# Nanobody design against a Brevibacterium DUF3024 protein

The target is a DUF3024 domain-containing protein from Brevibacterium.

Target sequence: MAIPERDIRRIEEWCLEHSPEELRQRTYVTCTVSRLLVTISLWNLCPGRSGEDHDWIEETFARLRYTASRGEWSIYRMNRNLRWRYYDLFMPSPDINAALRCIDRDETFAFWG

Starting nanobody, numbered sequentially along the chain: QVQLQESGGGLVQAGGSLRLSCAASGTIGSILLMGWYRQAPGKEREFVATIHDDGSTLYADSVKGRFTISRDNAKNTVYLQMNSLKPEDTAVYYCAVRVTPPYHPYLRRVYWGQGTQVTVSS

Predicted complex (target, then binder):
């Protein structure tokens, strides 16, 4: 059982929407698919410690899980101990757009910072 | 380049009320989300309430019905009206905002306040 191709395309579109071309030299979002998981990271170009160089810094902040037996998406967040925790304010849903909108709105400051 | 100024904390007896305020200033394009977290001694910081730019609100179950969040977009200020306070509400309350800067409308920045102490005595 696999993630529906239509859902993969929507997730990729969402990542592009969060990675506008004019900003990609400084920041972008990646979505990495592995089996039934989609891991979401924010990349920012930050000044190096001494200010000489810039370093790309990755912050992995959200994970979407597809439960194939139920055809549903769930959301996980990264906690302070760098562990994935189920995000219980989002009820599992077959609608990938609902999951992505939940991450976008981030009504608990759980994902974007 | 955003500063948060919290006020309204203090000592109150159980059953009493307090109103917290948090004003955001500086270089702000849009404020997408404003809210409050709290942290009691020895505990993790916990979600209290948020209000989105469209006015929709979310509350932790422990405060639902007792706390009301509101915002004044003209003043870039969020308020937390806390009624029927319990000793369990004792904590440092932190304001948070998520903004877009005016020159990068797709970037998101989150700023946290320094915290204001709320103490509810029996």
């Amino acid at each position: 059982m696999a993630i529906p191709e239509r859902d993969i395309r929507r997730i990729e579109e969402w990542c592009l929407e969060h990675s506008p071309e004019e900003l990609r030299q400084r920041t972008y979002v990646t979505c990495t698919v592995s089996r039934l998981l989609v891991t979401i990271s924010l990349w920012n170009l930050c000044p190096g410690r001494s200010g000489e160089d810039h370093d790309w810094i990755e912050e992995t902040f959200a994970r979407l899980r597809y439960t194939a037996s139920r055809g549903e998406w769930s959301i996980y967040r990264m906690n302070r101990n760098l562990r994935w925790r189920y995000y219980d304010l989002f009820m599992p849903s077959p609608d990938i757009n609902a999951a992505l909108r939940c991450i976008d709105r981030d009504e608990t400051f759980a994902f974007w910072g | 380049q955003v500063q948060l100024q919290e006020s309204g904390g203090g000592l109150v007896q159980a059953g009493g009320s307090l109103r917290l305020s948090c004003a955001a200033s500086g270089t702000i394009g849009s404020i997408l989300l404003m809210g409050w977290y709290r942290q009691a001694p020895g505990k993790e910081r916990e979600f209290v309430a948020t209000i989105h730019d469209d006015g929709s609100t979310l509350y932790a179950d422990s405060v639902k019905g007792r706390f009301t969040i509101s915002r004044d977009n003209a003043k870039n200020t969020v308020y937390l009206q806390m009624n029927s306070l319990k000793p369990e509400d004792t904590a440092v309350y932190y304001c948070a905002v998520r903004v877009t800067p005016p020159y990068h409308p797709y970037l998101r920045r989150v700023y946290w306040g320094q915290g204001t102490q709320v103490t509810v005595s029996s």

Every structure and binding outcome here comes from computation rather than experiment.

1. Were the binder to take on G35A+Y106T, the predicted result would be a loss of binding. In the starting binder, Gly35 of CDR1 grazes target Phe109, and Tyr106 of CDR3 rests against target Pro20 and Leu23. The mutant cannot be placed reliably, so either crowding by the new methyl or loss of the ring could be responsible.

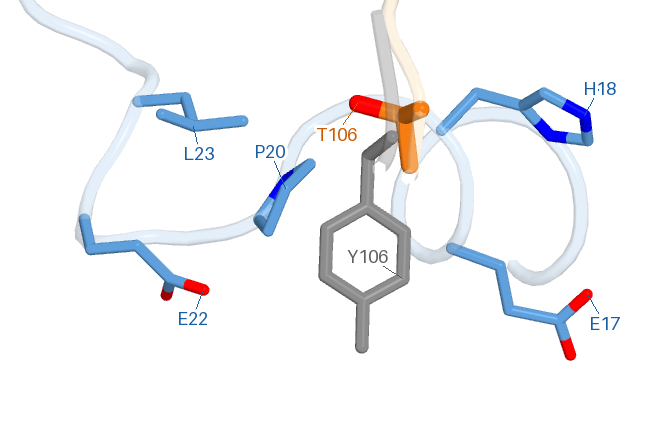
Y106T near target Pro20 and Leu23, with the old side chain gray, the new one orange and target residues blue. Dashes in these pictures mark polar contacts in a single prediction; some don't hold up in repeat predictions, and the text doesn't count them.

2. Swap in V97F+R108S and the nanobody is expected to bind about as well as the running best. In CDR3, Phe97 only brushes target Phe109, as valine does. Ser108 gives up arginine's salt bridge to target Asp104 and most of its contact with Trp112, while binder Tyr106 leaves target Leu23. That salt bridge appears dispensable.

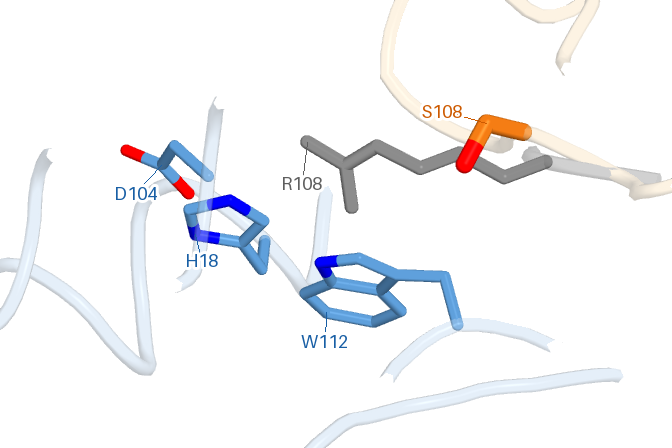
R108S beside target Asp104 and Trp112.

3. Our calculations indicate that G35S+T50D strongly disfavors complex formation. Binder Thr50, in CDR2, hydrogen-bonds to the backbone of target Glu107 and lies against that residue and Phe109. The mutant has no trustworthy pose, but aspartate would bring like charges together, and serine could crowd binder position 35.

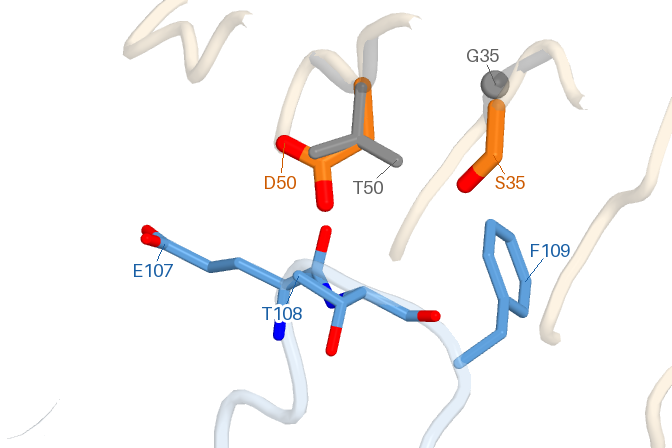
T50D and G35S laid onto the earlier pose, with target Glu107, Thr108 and Phe109.

4. For the D54T+L58R mutant, the predicted strength of binding shrinks sharply. Both replacements are in CDR2, where Asp54 forms a salt bridge with target Arg105 and Leu58 skims target Leu89, Glu107 and Thr108. With no reliable complex to inspect, I suspect the lost charge pair, although the new arginine may contribute.

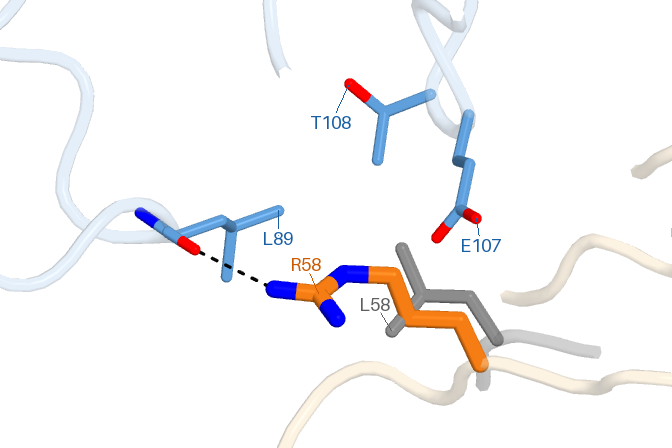
L58R near target Leu89, Glu107 and Thr108.

5. All told, the G35V+S56V+L58W+R98F mutant is predicted to bind far more weakly. Valine cannot make the side-chain hydrogen bond from binder Ser56 to target Arg105. Phenylalanine cannot reproduce binder Arg98's salt bridge to target Asp106 or its hydrogen bonds to the backbone there. Positions 35 and 58 also gain bulk, and the uncertain pose leaves these effects inseparable.

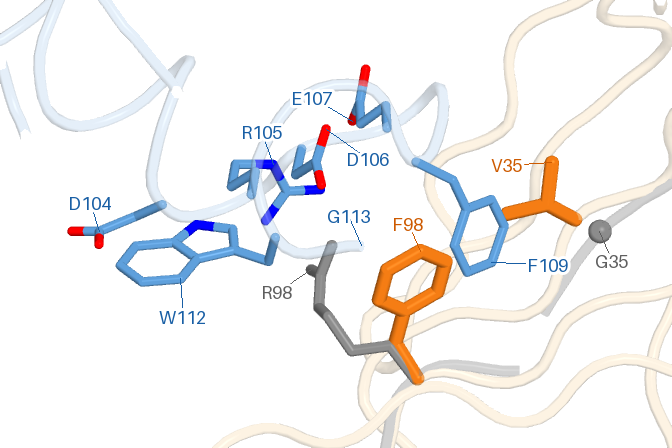
R98F and G35V laid onto the earlier pose, with target Arg105, Asp106 and Phe109.

6. With L33W+D54Y+R98Q+V110N, the computed result is a large loss of binding. In the running best, Leu33 of CDR1 fits against target Glu107 and Phe109, and Val110 of CDR3 against target Phe109 and Gly113. The mutant alters both, drops the salt bridges from binder positions 54 and 98, and finds no convincing placement.

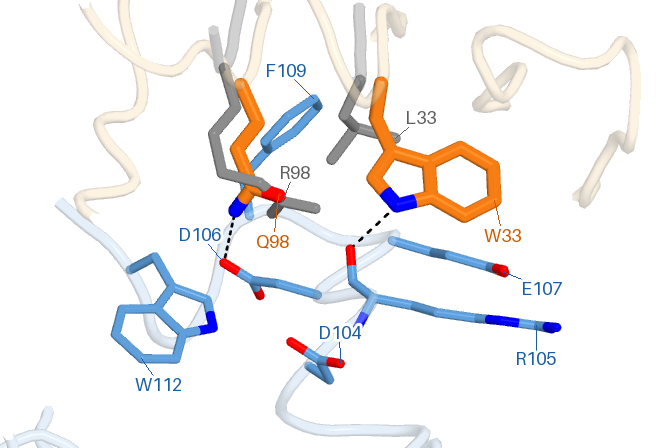
L33W and R98Q near target Asp106, Glu107 and Phe109.

7. Swap in L33F+V97Q+L107I+R108K and the nanobody ends up a weaker binder in the prediction, with an unresolved pose. Exchanging binder Leu107, which touches target Thr27, for isoleucine is conservative, and positions 97 and 108 have already tolerated change. That points tentatively to Phe33 fitting poorly against target Glu107 and Phe109.

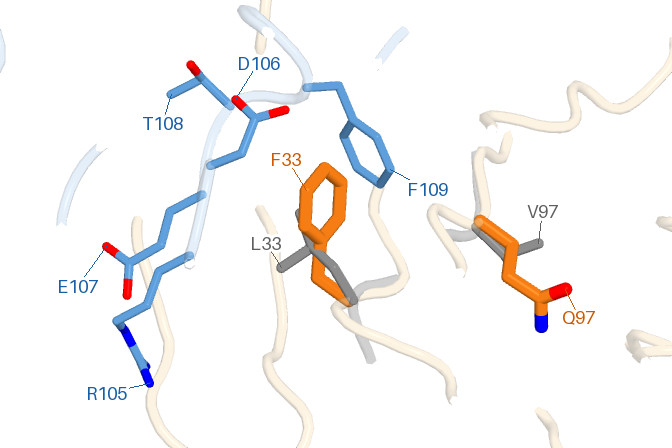
L33F and V97Q laid onto the earlier pose, with target Glu107 and Phe109.

8. The calculations indicate that H52E+A96M+R98W+R108L heavily disfavors the complex. Binder His52, in CDR2, lies along target Arg105 and hydrogen-bonds to its backbone, while Ala96 in CDR3 meets target Phe109. The mutant removes the histidine and both arginines, and adds an acid facing an already acidic loop. Charge repulsion is plausible, but no dependable pose confirms it.

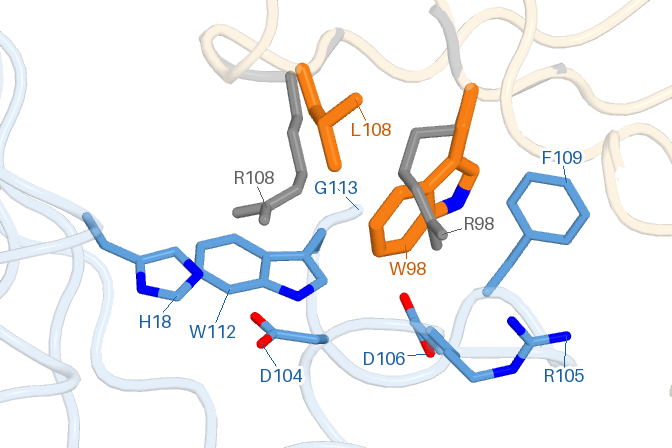
R98W and R108L laid onto the earlier pose, with target Asp104, Asp106 and Trp112.

9. For the Y106F+L107F mutant, the predicted strength of binding persists. Neither phenylalanine keeps a consistent hold on the target, so the contacts with its Pro20, Leu23 and Thr27 disappear, and binder Arg108 comes away from target Trp112. This stretch of CDR3 seems to contribute little in its starting form.

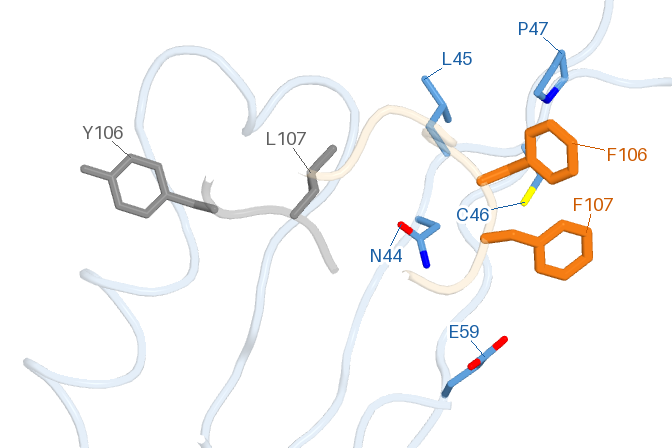
Y106F and L107F, with the old binder laid onto the new pose, near target Asn44, Pro47 and Glu59.

10. All told, the R98G+T100A+R108K+V110T mutant is modelled to bind more strongly, and it becomes the running best. Binder Thr110 keeps valine's contacts with target Phe109 and Gly113 and adds a hydrogen bond to the Trp112 backbone. Lys108 stays against target Trp112 but trades the Asp104 salt bridge for a backbone hydrogen bond. Gly98 abandons arginine's polar contacts, position 100 stays out of contact, and binder Tyr106 gains target His18 while losing Leu23. The new backbone bonds may drive the gain, though no replacement is isolated; clearly Arg98 is not required.

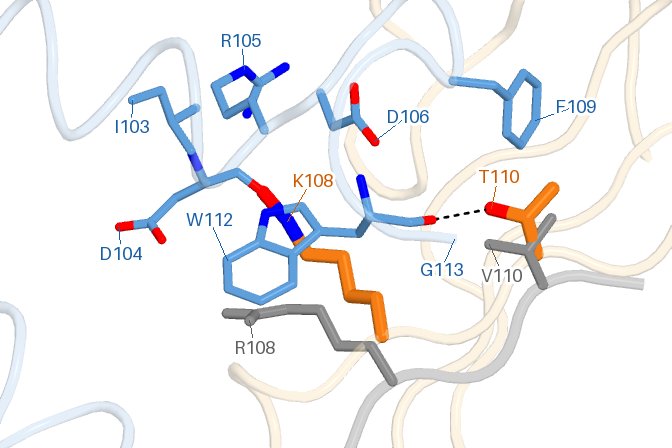
R108K and V110T beside target Asp104, Phe109, Trp112 and Gly113.

11. Were this binder to take on T50N+D54S, the predicted result would be a severe loss of binding. Asparagine can hydrogen-bond but lacks threonine's branched shape against target Glu107 and Phe109, and serine has no charge to offer target Arg105. The pose becomes uncertain, and either replacement could be the cause.

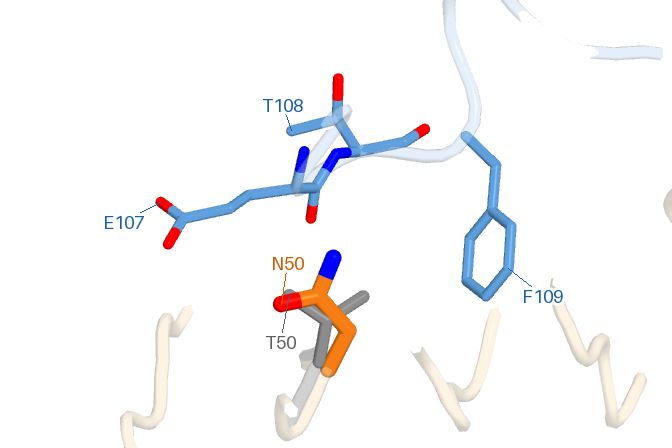
T50N laid onto the earlier pose, with target Glu107, Thr108 and Phe109.

12. Swap in T50R+V97Q and the nanobody is expected to end up much weaker, with no credible docking. Binder Val97 hardly reaches target Phe109, so Thr50 is the likelier loss. Arginine should complement target Glu107, yet this mutant fares badly, like those carrying aspartate or asparagine. Size and shape probably matter more here than charge.

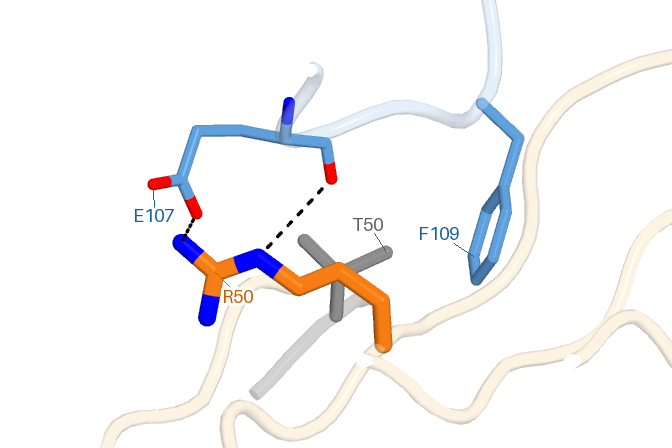
T50R beside target Glu107 and Phe109.

13. Our calculations indicate that A96L+Y106Q disfavors complex formation. Binder Leu96 still contacts target Phe109, framework Tyr37 picks up contact with the same ring, and Gln106 reaches target Glu17 as well as His18. These contacts do not explain the decline, although leucine may be a tight fit where alanine sufficed.

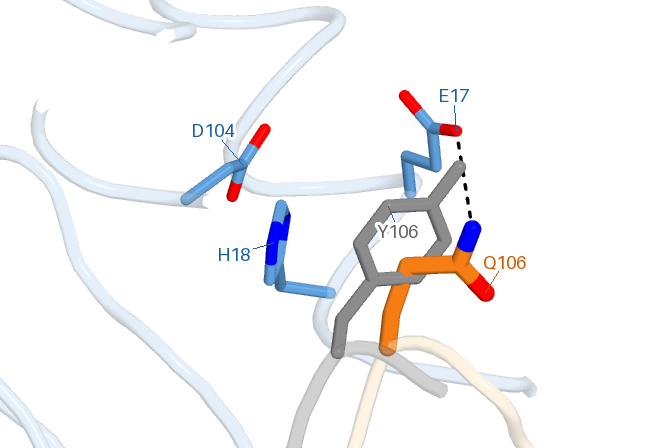
Y106Q near target Glu17 and His18.

14. For the Y106G+K108R mutant, computed binding holds roughly steady. Binder Gly106 only grazes target His18 and Trp112, whereas tyrosine leans on His18. Arg108 reproduces lysine's backbone hydrogen bond to target Asp104 and its contact with Trp112. The two long basic side chains look interchangeable, and the tyrosine ring looks expendable.

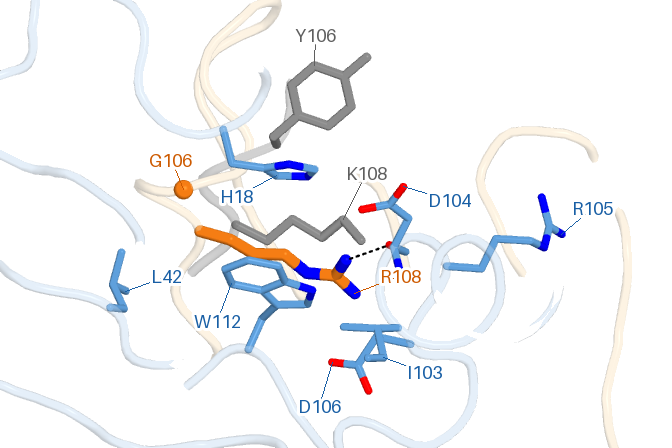
K108R and Y106G with target His18, Asp104 and Trp112.

15. All told, the L33T+L107N mutant is predicted to bind much more weakly. Both binder leucines become smaller and polar, one facing target Glu107 and Phe109, the other target Thr27. Lost hydrophobic contact is a reasonable inference, but the mutant has no settled pose to show which site matters.

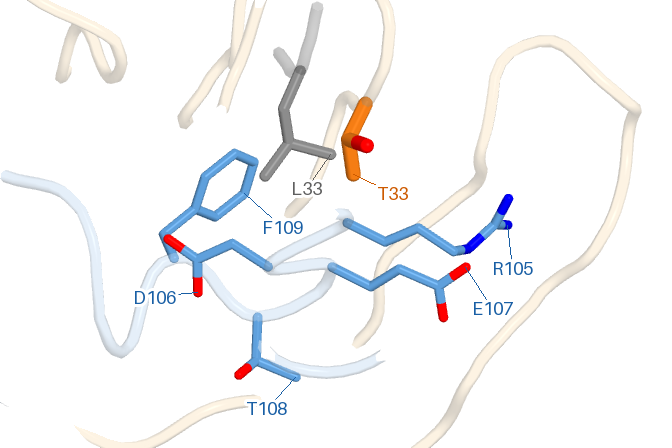
L33T near target Glu107 and Phe109.

16. Give the binder P101Y+H104N and the predicted result is an improvement in binding, so both CDR3 replacements are carried forward. Tyr101 reaches target Leu23, where proline makes no lasting contact. Asn104 keeps histidine's contact with target Pro20, leaves Leu23 and hydrogen-bonds to the Glu17 backbone. Binder Tyr37 also gains contact with target Phe109. The pair seems to divide the work, with a ring for the hydrophobic surface and an amide for the backbone.

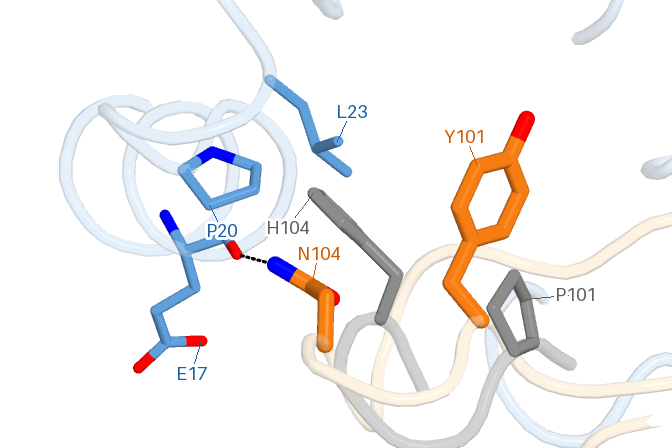
H104N and P101Y with target Glu17, Pro20 and Leu23.

17. Swap in Y106W+L107Y and the nanobody ends up weaker in the model. Binder Trp106 extends from target His18 to Pro20 and Trp112, and Tyr107 adds target Leu42 and Gly113 to leucine's current contact with Trp112. Binder Phe47 gains target Leu89, and Lys108 pairs with target Asp106 but leaves Trp112. Meanwhile, binder Tyr101 loses target Leu23 and Asn104 loses its hydrogen bond. The larger rings apparently displace more useful contacts than they create.

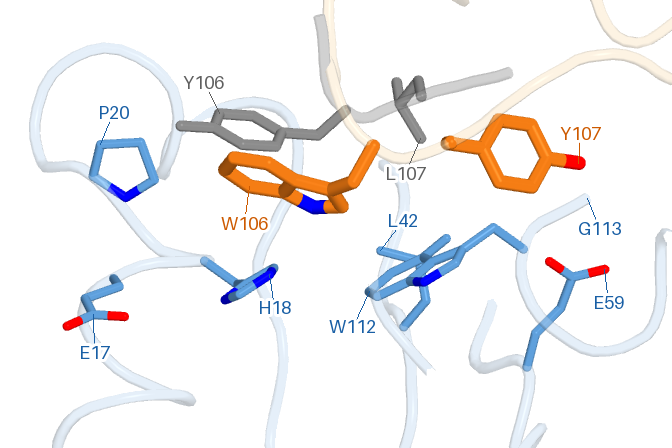
L107Y and Y106W, with the old binder laid onto the new pose, near target His18, Leu42 and Trp112.

18. The calculations indicate that I28S+Y106R favors complex formation, making this the running best. Binder Arg106 retains the contact with target His18, lies along Glu17 and forms a salt bridge with it, while Thr110 slips off target Gly113. Position 28, in CDR1, has no regular target contact as either residue. The charge pair is therefore the likely benefit, though an indirect effect of serine remains possible.

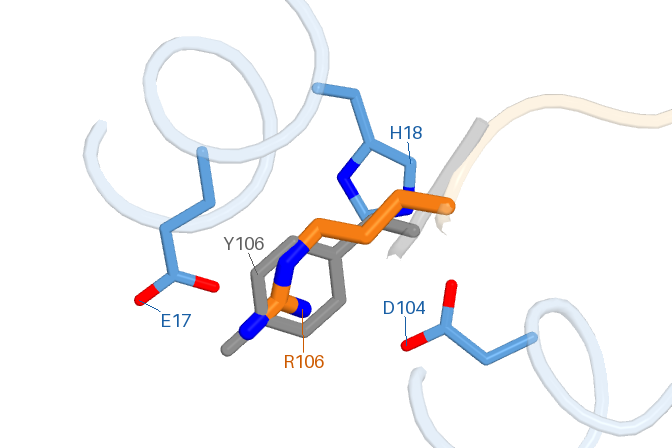
Y106R beside target Glu17 and His18.

19. For the L33V+L107Q mutant, predicted binding falls steeply and the pose becomes unreliable. Valine shortens the binder's reach toward target Glu107 and Phe109. Glutamine puts a polar group where binder Leu107 now rests against target His18 and Trp112. Either could weaken hydrophobic contact, so both leucines stay.

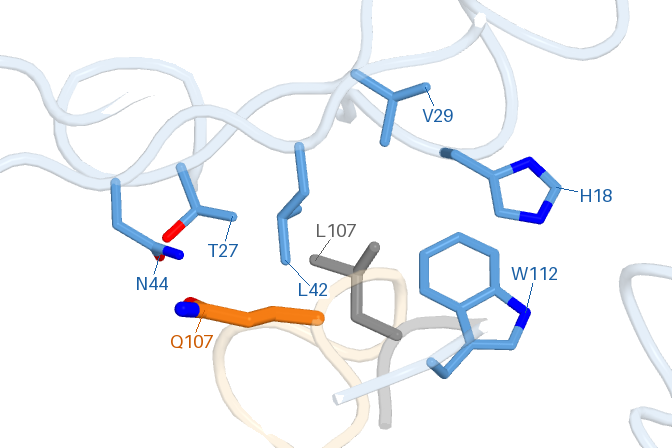
L107Q laid onto the earlier pose, with target His18, Thr27 and Trp112.

The best design overall is mutant 18, carrying I28S+R98G+T100A+P101Y+H104N+Y106R+R108K+V110T. It is predicted to bind far better than the start, with moderate confidence in the interface.

Final sequence: QVQLQESGGGLVQAGGSLRLSCAASGTSGSILLMGWYRQAPGKEREFVATIHDDGSTLYADSVKGRFTISRDNAKNTVYLQMNSLKPEDTAVYYCAVGVAYPYNPRLKRTYWGQGTQVTVSS

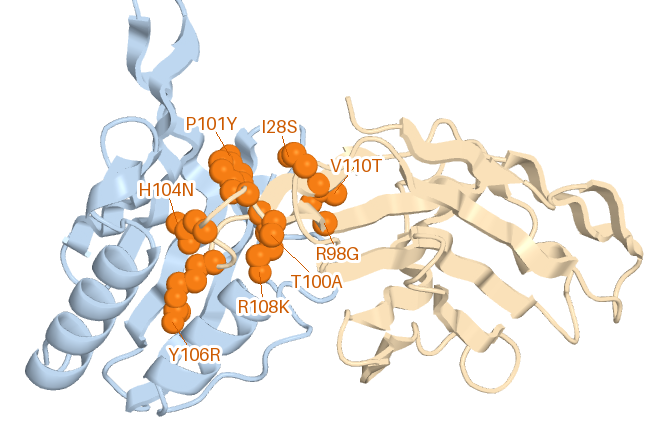
The final complex, with the target pale blue, the binder pale orange and side chains that differ from the start as orange spheres.

The predictions favor preserving the grip on the target's Arg105 to Phe109 stretch. Binder Leu33, Tyr37, Thr50 and Ala96 surround target Phe109, with Thr50 and Tyr37 hydrogen-bonding to the neighboring backbone and Phe47 covering target Thr108. Target Arg105 is best met by an acid at binder position 54 and hydrogen-bonding partners at 52 and 56.

In CDR3, the models favor arginine at 106 for target Glu17, leucine at 107 against target His18 and Trp112, a long basic residue at 108, and threonine at 110 for the target's Trp112 backbone. Glycine serves at 98. Tyr101 and Asn104 help as a pair, though only Asn104's contact with target Pro20 is evident in the final model.

The predictions discourage enlarging binder Gly35 or Ala96, replacing Leu33, Thr50 or Asp54, and combining tryptophan at 106 with tyrosine at 107. Each warning rests on mutants with several replacements, so it applies more firmly to those combinations than to any single residue.